# Designing a Minibinder Against a DUF192 Domain-Containing Protein

The target is a DUF192 domain-containing protein from Kordiimonadales, possibly one domain of it.

Target sequence: MAAFFVLSLLTVSGTVRGDAYNTELVVEKADGSKYAFATELALTTAQRNMGMMFRKKIAPNQGMLFIFKDSDFRRFWMRNTYIPLDIIYLKADGSIINIVANAEPRTDTGRPSEGKAKAVFEIAGGRAEELGIKVGDVIRHALLGNMKAAGSAAADNGR

Starting binder sequence: EEEFLRELEEAQEKLSYEELEEIFQEFMEEFGPDIDPSMMSDEEKKSFFRAFEKYLIEKYKERK

Structure prediction before any mutation:
Amino acid sequence: MAAFFVLSLLTVSGTVRGDAYNTELVVEKADGSKYAFATELALTTAQRNMGMMFRKKIAPNQGMLFIFKDSDFRRFWMRNTYIPLDIIYLKADGSIINIVANAEPRTDTGRPSEGKAKAVFEIAGGRAEELGIKVGDVIRHALLGNMKAAGSAAADNGR
Amino acid sequence: EEEFLRELEEAQEKLSYEELEEIFQEFMEEFGPDIDPSMMSDEEKKSFFRAFEKYLIEKYKERK
């Protein structure tokens, strides 16, 4: 109930930078260990195009989850992006397609997905290596449909 | 080229994040395509973001 109330109502005057990373995302490693990230969403075309541009820092437990309308091959880049990022391409079920590790700031090189991506998760450059995040691990988020929203039950009662 | 880059860096340093976000949203509403840059060729992305950068410099000068 609470996890998805945030996005459309938080504007410039009502949103402090600390609140932008206000959804929970969990990286579930193949060995069962889990790491939580405070995660900002990029859901509209404008939000996805803006991405992490102009941000001057990102904490080790923060990230941005981009969600697209369809799965397709993607090419992210670092133009106007000041901080190094790990770019994690995801299938619709949250499984990792590939990871572009430690993308260099202010570079125009297109960094492709190796398959059709429904979503992208960006975190501090080098963080995936620190945590051993790799292909085979799963990204879980309420908006990916693979993590329960707080206080909800995923019951289909035959209606 | 060097003057463009200098003006761009000044705009990016002097404008707040909120102002940068606002200007980008305005650009997208007025000139943005419906497709995501993640699906564009490198050349198409360069052209698109150069147009934004020119727009940003222009808006920065208007706000001075």

All structures and effects described here are computed: each effect reflects how a structure prediction model judged the interface, and none has been confirmed by experiment.

## 1. Glu53 to Leu

The first mutation replaced Glu53, on the binder's third helix, with leucine, exchanging an acidic side chain for a greasy one. The starting design had no reliable predicted placement on the target, so no contacts could be assigned to Glu53.

Predicted affinity decreased, and the starting design remained the running best. The variant had no trustworthy placement either, so the contacts could not explain the drop.

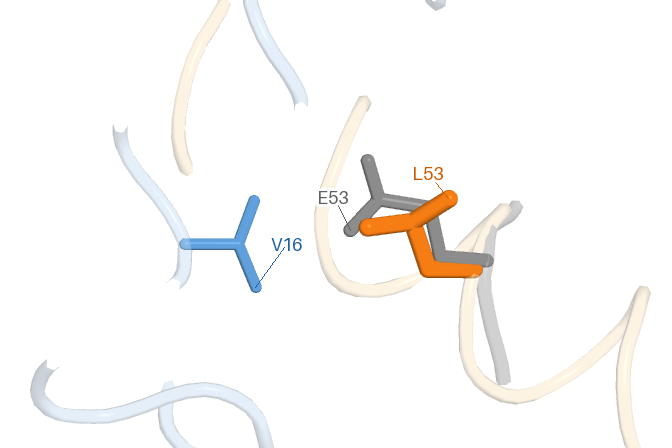
Glu53 to Leu in the binder, with the old side chain in gray, the new one in orange and target residue Val16 in blue. Dashes in these pictures mark polar contacts in a single prediction; the description keeps to bonds found in a majority of the models.

## 2. Lys45 to Met

Lys45 also sat on helix 3. Methionine is similar in length but carries no charge. With the starting design still unplaced, the lysine's contacts were unknown.

Predicted affinity increased, and the variant became the running best. The model now placed the binder with confidence, and Met45 lay against Trp77 and Asp108 of the target. A flexible, uncharged side chain probably suited the broad aromatic face of Trp77.

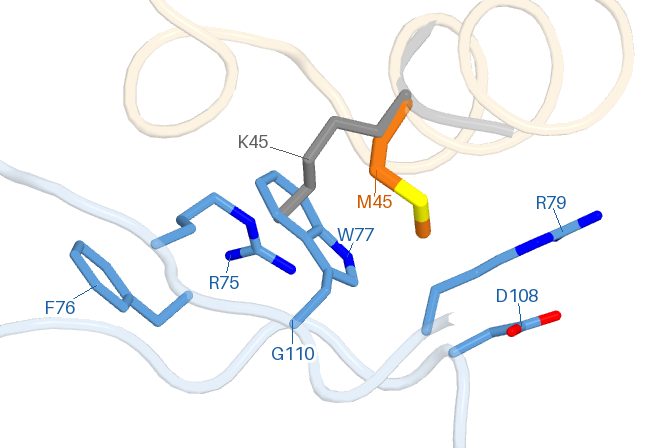
Lys45 to Met in the binder, near target residues Arg75, Phe76, Trp77, Arg79, Asp108 and Gly110.

## 3. Glu21 to Trp

On helix 2, Glu21 rested against the target's Met50. The mutation put a large aromatic side chain in place of this acidic one.

The model predicted an increase in affinity, and Trp21 was carried forward in the new running best. The tryptophan kept Met50 and reached Ala46 and Gln47 as well. Elsewhere, the binder's Gln12 gained a hydrogen bond to Tyr82 and Phe24 gained contact with Ala46, while Met28 lost Asn49. A likely reason is that a broad nonpolar surface matched Met50 and Ala46 better than a carboxylate did.

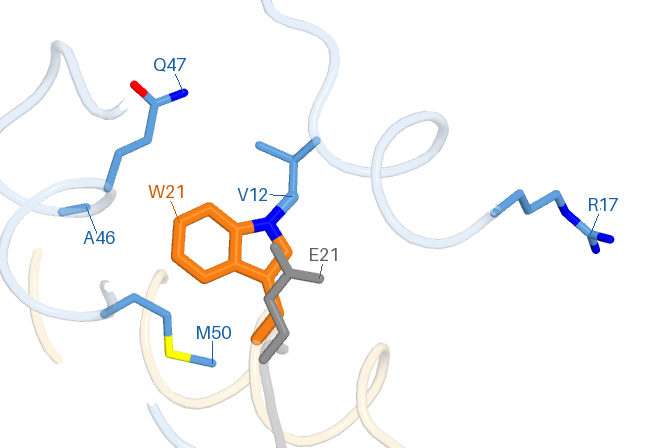
Glu21 to Trp in the binder, near target residues Val12, Arg17, Ala46, Gln47 and Met50.

## 4. Phe24 to Trp

One helical turn further along, Phe24 packed against Ala46, Asn49, Met50 and Met53 of the target. Tryptophan kept the aromatic character but added bulk and a polar N–H group.

Predicted affinity decreased, so the running best kept Phe24. Trp24 still packed on Asn49, Met50 and Met53, but met Ala46 through a hydrogen bond to its backbone. In the adjoining loop, Pro33 and Ile35 gained backbone hydrogen bonds to Thr45 and Asn49, and Asp36 exchanged its salt bridge with Arg48 for one with Arg74, losing Phe68. The larger ring may have fitted less well, though the contacts alone do not settle it.

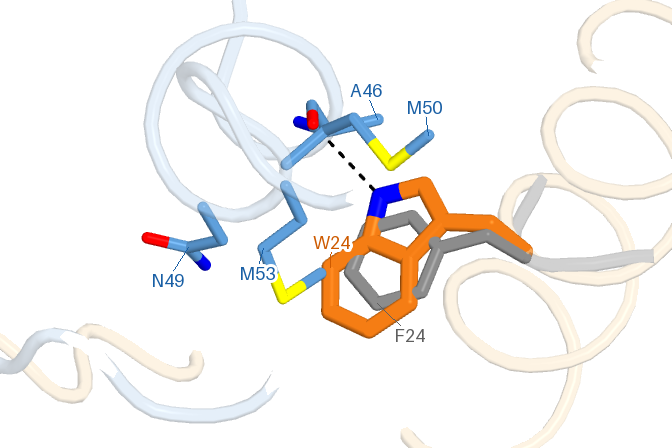
Phe24 to Trp in the binder, near target residues Ala46, Asn49, Met50 and Met53.

## 5. Asp36 to Glu

Asp36, in the loop between helices 2 and 3, formed a salt bridge with the target's Arg48 and touched Phe68. Glutamate has the same charge on a longer side chain.

Predicted affinity was essentially unchanged, and Asp36 stayed in the running best. Glu36 kept Phe68 but lost the salt bridge, while Met45 gained contact with Arg79. That new contact may have offset the loss, but this is uncertain.

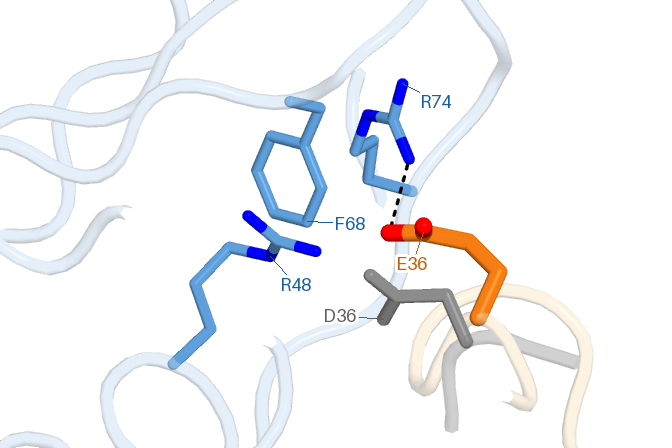
Asp36 to Glu in the binder, near target residues Arg48, Phe68 and Arg74.

## 6. Phe24 to Ala

This mutation returned to Phe24 and its contacts with Ala46, Asn49, Met50 and Met53, cutting the aromatic ring back to a single methyl group.

The result was a decrease in predicted affinity, and the running best did not change. Ala24 kept only a marginal contact with Met50, and Trp21 lost Ala46. Met28 gained Asn49 and Ser38 gained Phe76. The small side chain probably left too much nonpolar surface uncovered for those gains to repay.

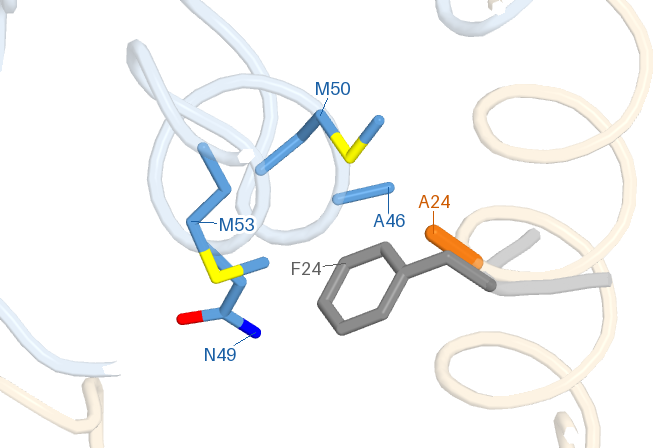
Phe24 to Ala in the binder, near target residues Ala46, Asn49, Met50 and Met53.

## 7. Asp42 to Tyr

Near the start of helix 3, Asp42 formed a salt bridge with the target's Arg75 and a hydrogen bond to the backbone of Gly110. Tyrosine offered an aromatic ring and a hydroxyl group instead of a charge.

Predicted affinity decreased, leaving Asp42 in the running best. Tyr42 packed on Trp77 and Asp108, and Ser38 gained Phe76, but both of Asp42's polar contacts were gone and Trp21 lost Ala46. Aromatic packing probably did not make up for the lost pairing with Arg75.

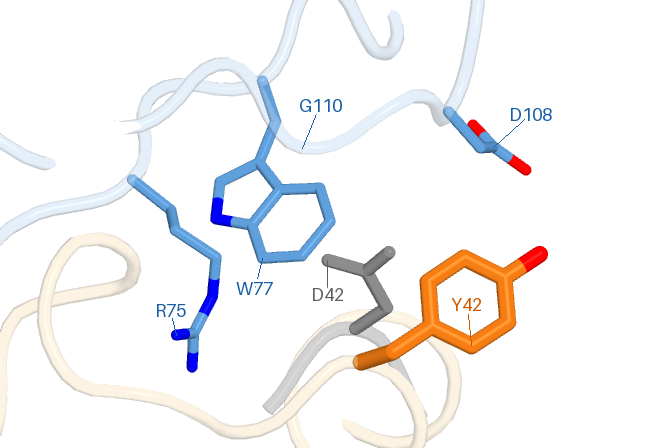
Asp42 to Tyr in the binder, near target residues Arg75, Trp77, Asp108 and Gly110.

## 8. Leu20 to Glu

Leu20, on helix 2, packed on the target's Phe54. Glutamate brought a negative charge to this nonpolar contact.

Predicted affinity fell by a large margin, and the running best was retained. The model no longer gave a reliable placement, so there were no new contacts to read. An acidic group facing an aromatic ring is a plausible cause.

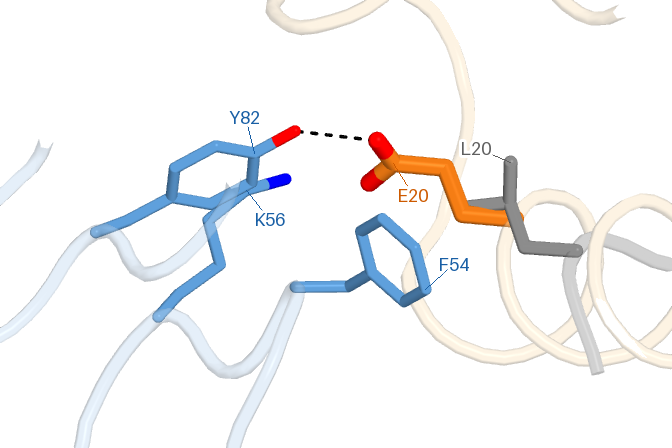
Leu20 to Glu in the binder, near target residues Phe54, Lys56 and Tyr82.

## 9. Trp21 to Phe

The Trp21 gained earlier lay against Ala46, Gln47 and Met50. Phenylalanine is also aromatic, but smaller.

This variant showed a decrease in predicted affinity, and Trp21 stayed. Phe21 touched only Met50. Its smaller ring probably covered too little of the target's helical surface, which suggests that size mattered here as well as aromaticity.

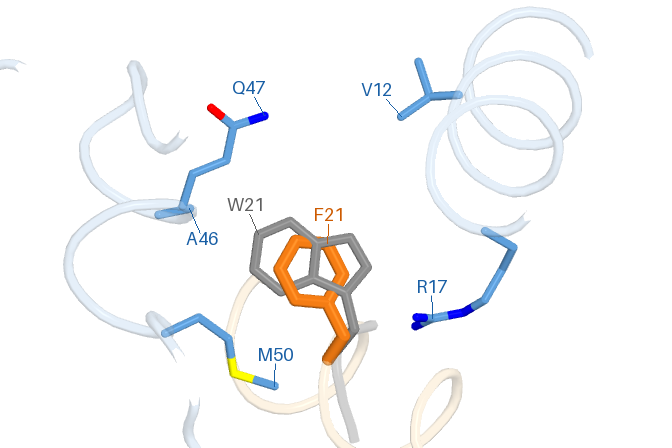
Trp21 to Phe in the binder, near target residues Val12, Arg17, Ala46, Gln47 and Met50.

## 10. Pro37 to Arg

Pro37, in the loop before helix 3, packed on the target's Asn49. Proline has no backbone N–H, whereas arginine has one, along with a long, positively charged side chain.

Predicted affinity increased, and Arg37 entered the running best. It kept the packing on Asn49 and added a backbone hydrogen bond to it. Ser38 gained Phe76, while Asp42 lost its hydrogen bond to Gly110. The new backbone bond may account for the gain.

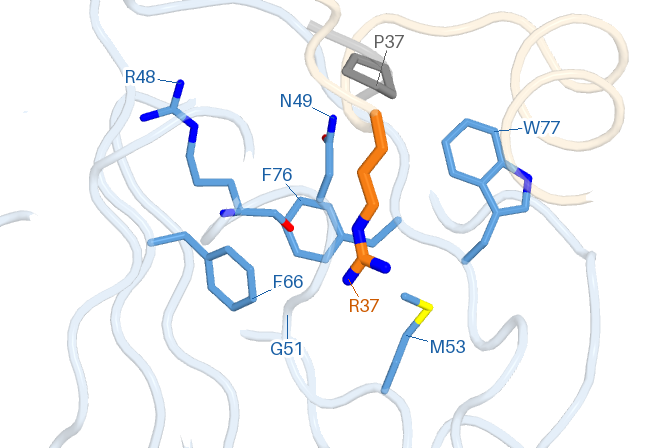
Pro37 to Arg in the binder, near target residues Arg48, Asn49, Gly51, Met53, Phe66, Phe76 and Trp77.

## 11. Leu20 to Phe

Leu20 still packed on Phe54 in the new running best. This mutation kept the position nonpolar but made it larger and aromatic.

Predicted affinity decreased, and Leu20 was retained. Phe20 held on to Phe54, but the binder's Gln12 lost its contact with Phe54 and its hydrogen bond to Tyr82, merely packing on Tyr82 instead. The extra bulk may have disturbed these neighboring contacts.

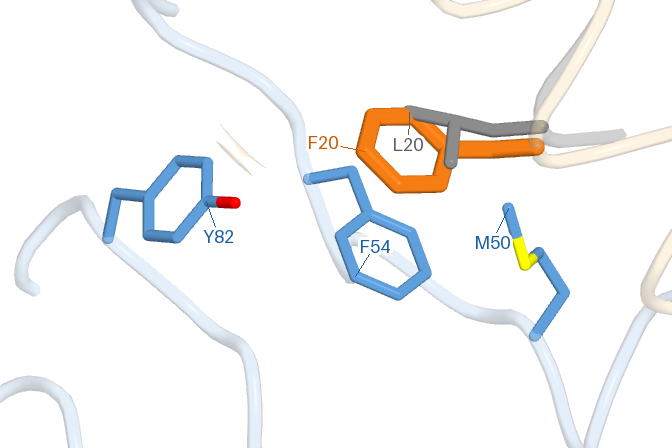
Leu20 to Phe in the binder, near target residues Met50, Phe54 and Tyr82.

## 12. Phe24 to Ile

Phe24 retained its contacts with Ala46, Asn49, Met50 and Met53. Isoleucine is nonpolar too, but branched and without a ring.

The decrease in predicted affinity was large, and the running best kept Phe24. Ile24 touched only Met50; Tyr17 lost Phe54, and Gln12 gained packing on Tyr82. Losing the ring's reach probably contributed, but the contacts do not explain why isoleucine fared so badly when alanine, tried in an earlier background, brought a smaller drop.

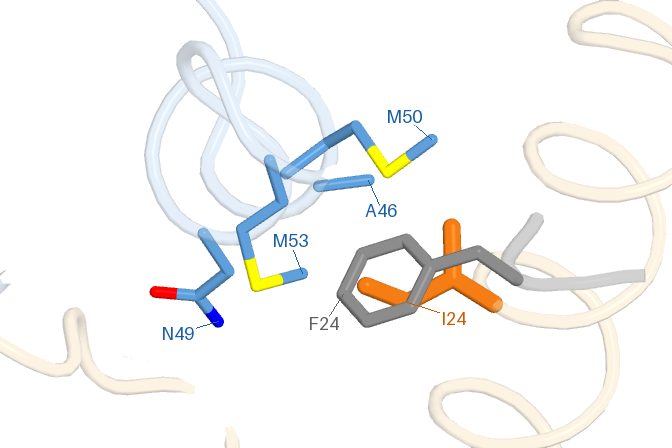
Phe24 to Ile in the binder, near target residues Ala46, Asn49, Met50 and Met53.

## 13. Leu20 to Lys

Here Leu20, against Phe54, gave way to lysine, which has a positive charge at the end of a long hydrocarbon chain.

Predicted affinity barely moved, and Leu20 remained in the running best. Lys20 still packed on Phe54. Its hydrocarbon portion could plausibly stand in for leucine, so a charged residue was not ruled out here in itself.

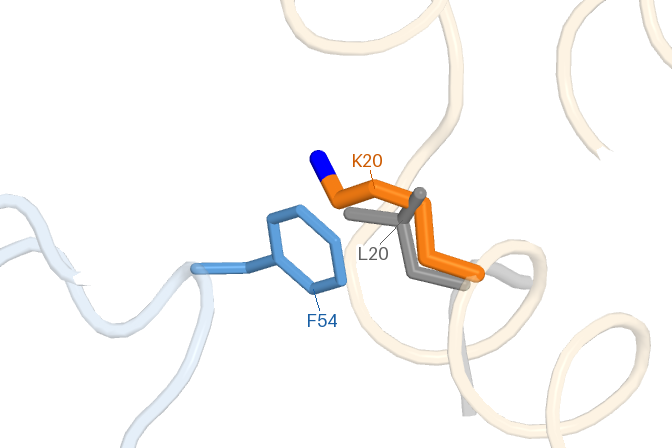
Leu20 to Lys in the binder, near target residue Phe54.

## 14. Glu53 to Asp

With a confident placement, Glu53 could now be seen forming a salt bridge with the target's Arg79 and a hydrogen bond to Asn80. Aspartate kept the charge on a shorter side chain.

The model predicted a decrease in affinity, so Glu53 stayed. Asp53 preserved the salt bridge but not the hydrogen bond. Asp36 gained a salt bridge with Arg74, while Trp21 and Phe24 lost Ala46 and Met28 lost Thr45. The shorter reach probably cost the bond to Asn80, though the changes elsewhere may also have counted.

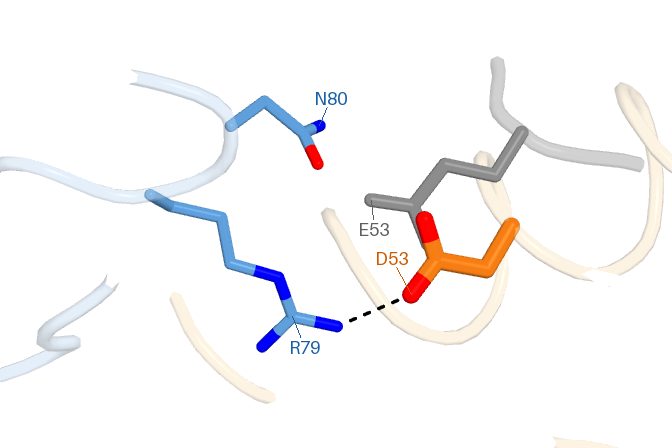
Glu53 to Asp in the binder, near target residues Arg79 and Asn80.

## 15. Arg37 to Val

Arg37 packed on Asn49 and made a backbone hydrogen bond to it. Valine also has a backbone N–H, but its side chain is compact and nonpolar.

Predicted affinity increased by a large margin, and Val37 replaced Arg37 in the running best. It kept both contacts with Asn49 and added packing on Trp77. Asp36 moved its salt bridge from Arg48 to Arg74 and lost Phe68, while Asp42 regained its hydrogen bond to the backbone of Gly110. A nonpolar side chain probably suited Trp77 better than a charged one.

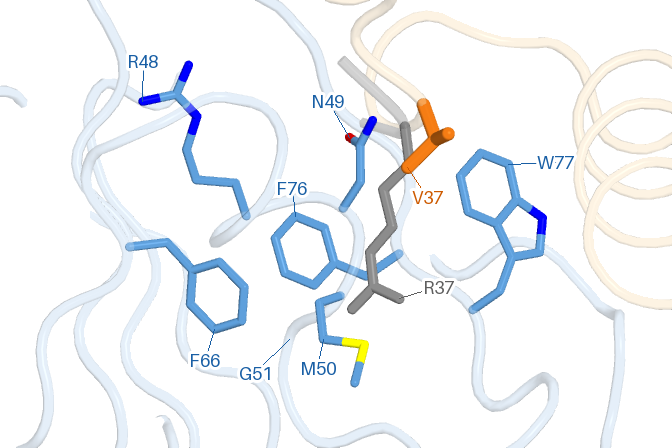
Arg37 to Val in the binder, near target residues Arg48, Asn49, Met50, Gly51, Phe66, Phe76 and Trp77.

## 16. Asp42 to Trp

Asp42 again paired with Arg75 and bonded to the backbone of Gly110. Tryptophan replaced its charge with a large aromatic surface.

Predicted affinity was about the same, and the running best kept Asp42. Trp42 packed on Trp77 and Asp108 and formed a hydrogen bond to the backbone of Asp108. Val37 gained a backbone hydrogen bond to Trp77, and Lys46 gained a salt bridge with Asp108 but came close to the like-charged Arg79. The new contacts may have balanced the lost ones.

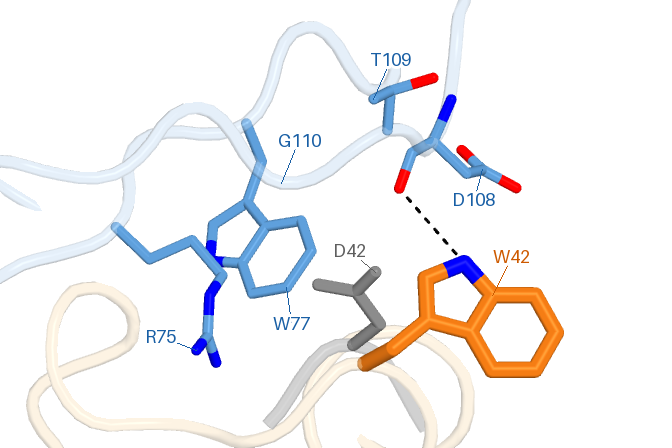
Asp42 to Trp in the binder, near target residues Arg75, Trp77, Asp108, Thr109 and Gly110.

## The final design

The overall best was the variant carrying Lys45 to Met, Glu21 to Trp and, at position 37, valine in place of the original proline. Its predicted affinity was far higher than that of the starting design, and its modelled interface was confident.

Final binder sequence: EEEFLRELEEAQEKLSYEELWEIFQEFMEEFGPDIDVSMMSDEEMKSFFRAFEKYLIEKYKERK

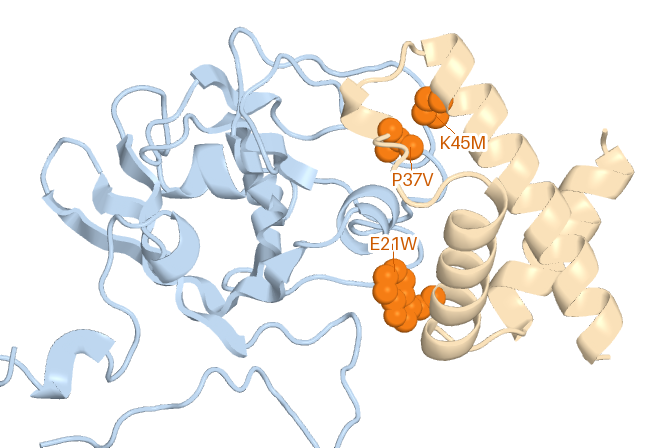
The whole final complex, with the target in pale blue, the binder in pale orange and the side chains that differ from the start as orange spheres.

## What this target wants from a binder

The predictions favor a nonpolar face on helix 2. Position 24 favored phenylalanine over tryptophan, alanine and isoleucine, set against the target's Ala46, Asn49, Met50 and Met53. Position 21 favored tryptophan, whose breadth covered Ala46, Gln47 and Met50; glutamate and phenylalanine both did less well. At position 20, facing Phe54, leucine and lysine were predicted to be about equal, phenylalanine was worse, and glutamate is the choice to avoid.

Around Trp77, the predictions favor compact or flexible nonpolar side chains: valine at 37 and methionine at 45. Position 37 also favored residues able to offer a backbone hydrogen bond to Asn49, as both arginine and valine did and proline did not.

Charge has its place at the edges. Glutamate at 53, pairing with Arg79 and Asn80, was favored over aspartate; leucine there also scored lower, but without a reliable placement to explain it. An acid at 36 can pair with Arg48 or Arg74, though its exact length seemed to matter little. At 42, aspartate pairing with Arg75 was favored over tyrosine but roughly matched by tryptophan, so the charge is helpful rather than clearly essential.

In short, the predictions favor fitted nonpolar side chains over Met50, Phe54 and Trp77, with acids kept for the target's arginines. They count against acids facing Phe54 and against trimming the large aromatics on helix 2.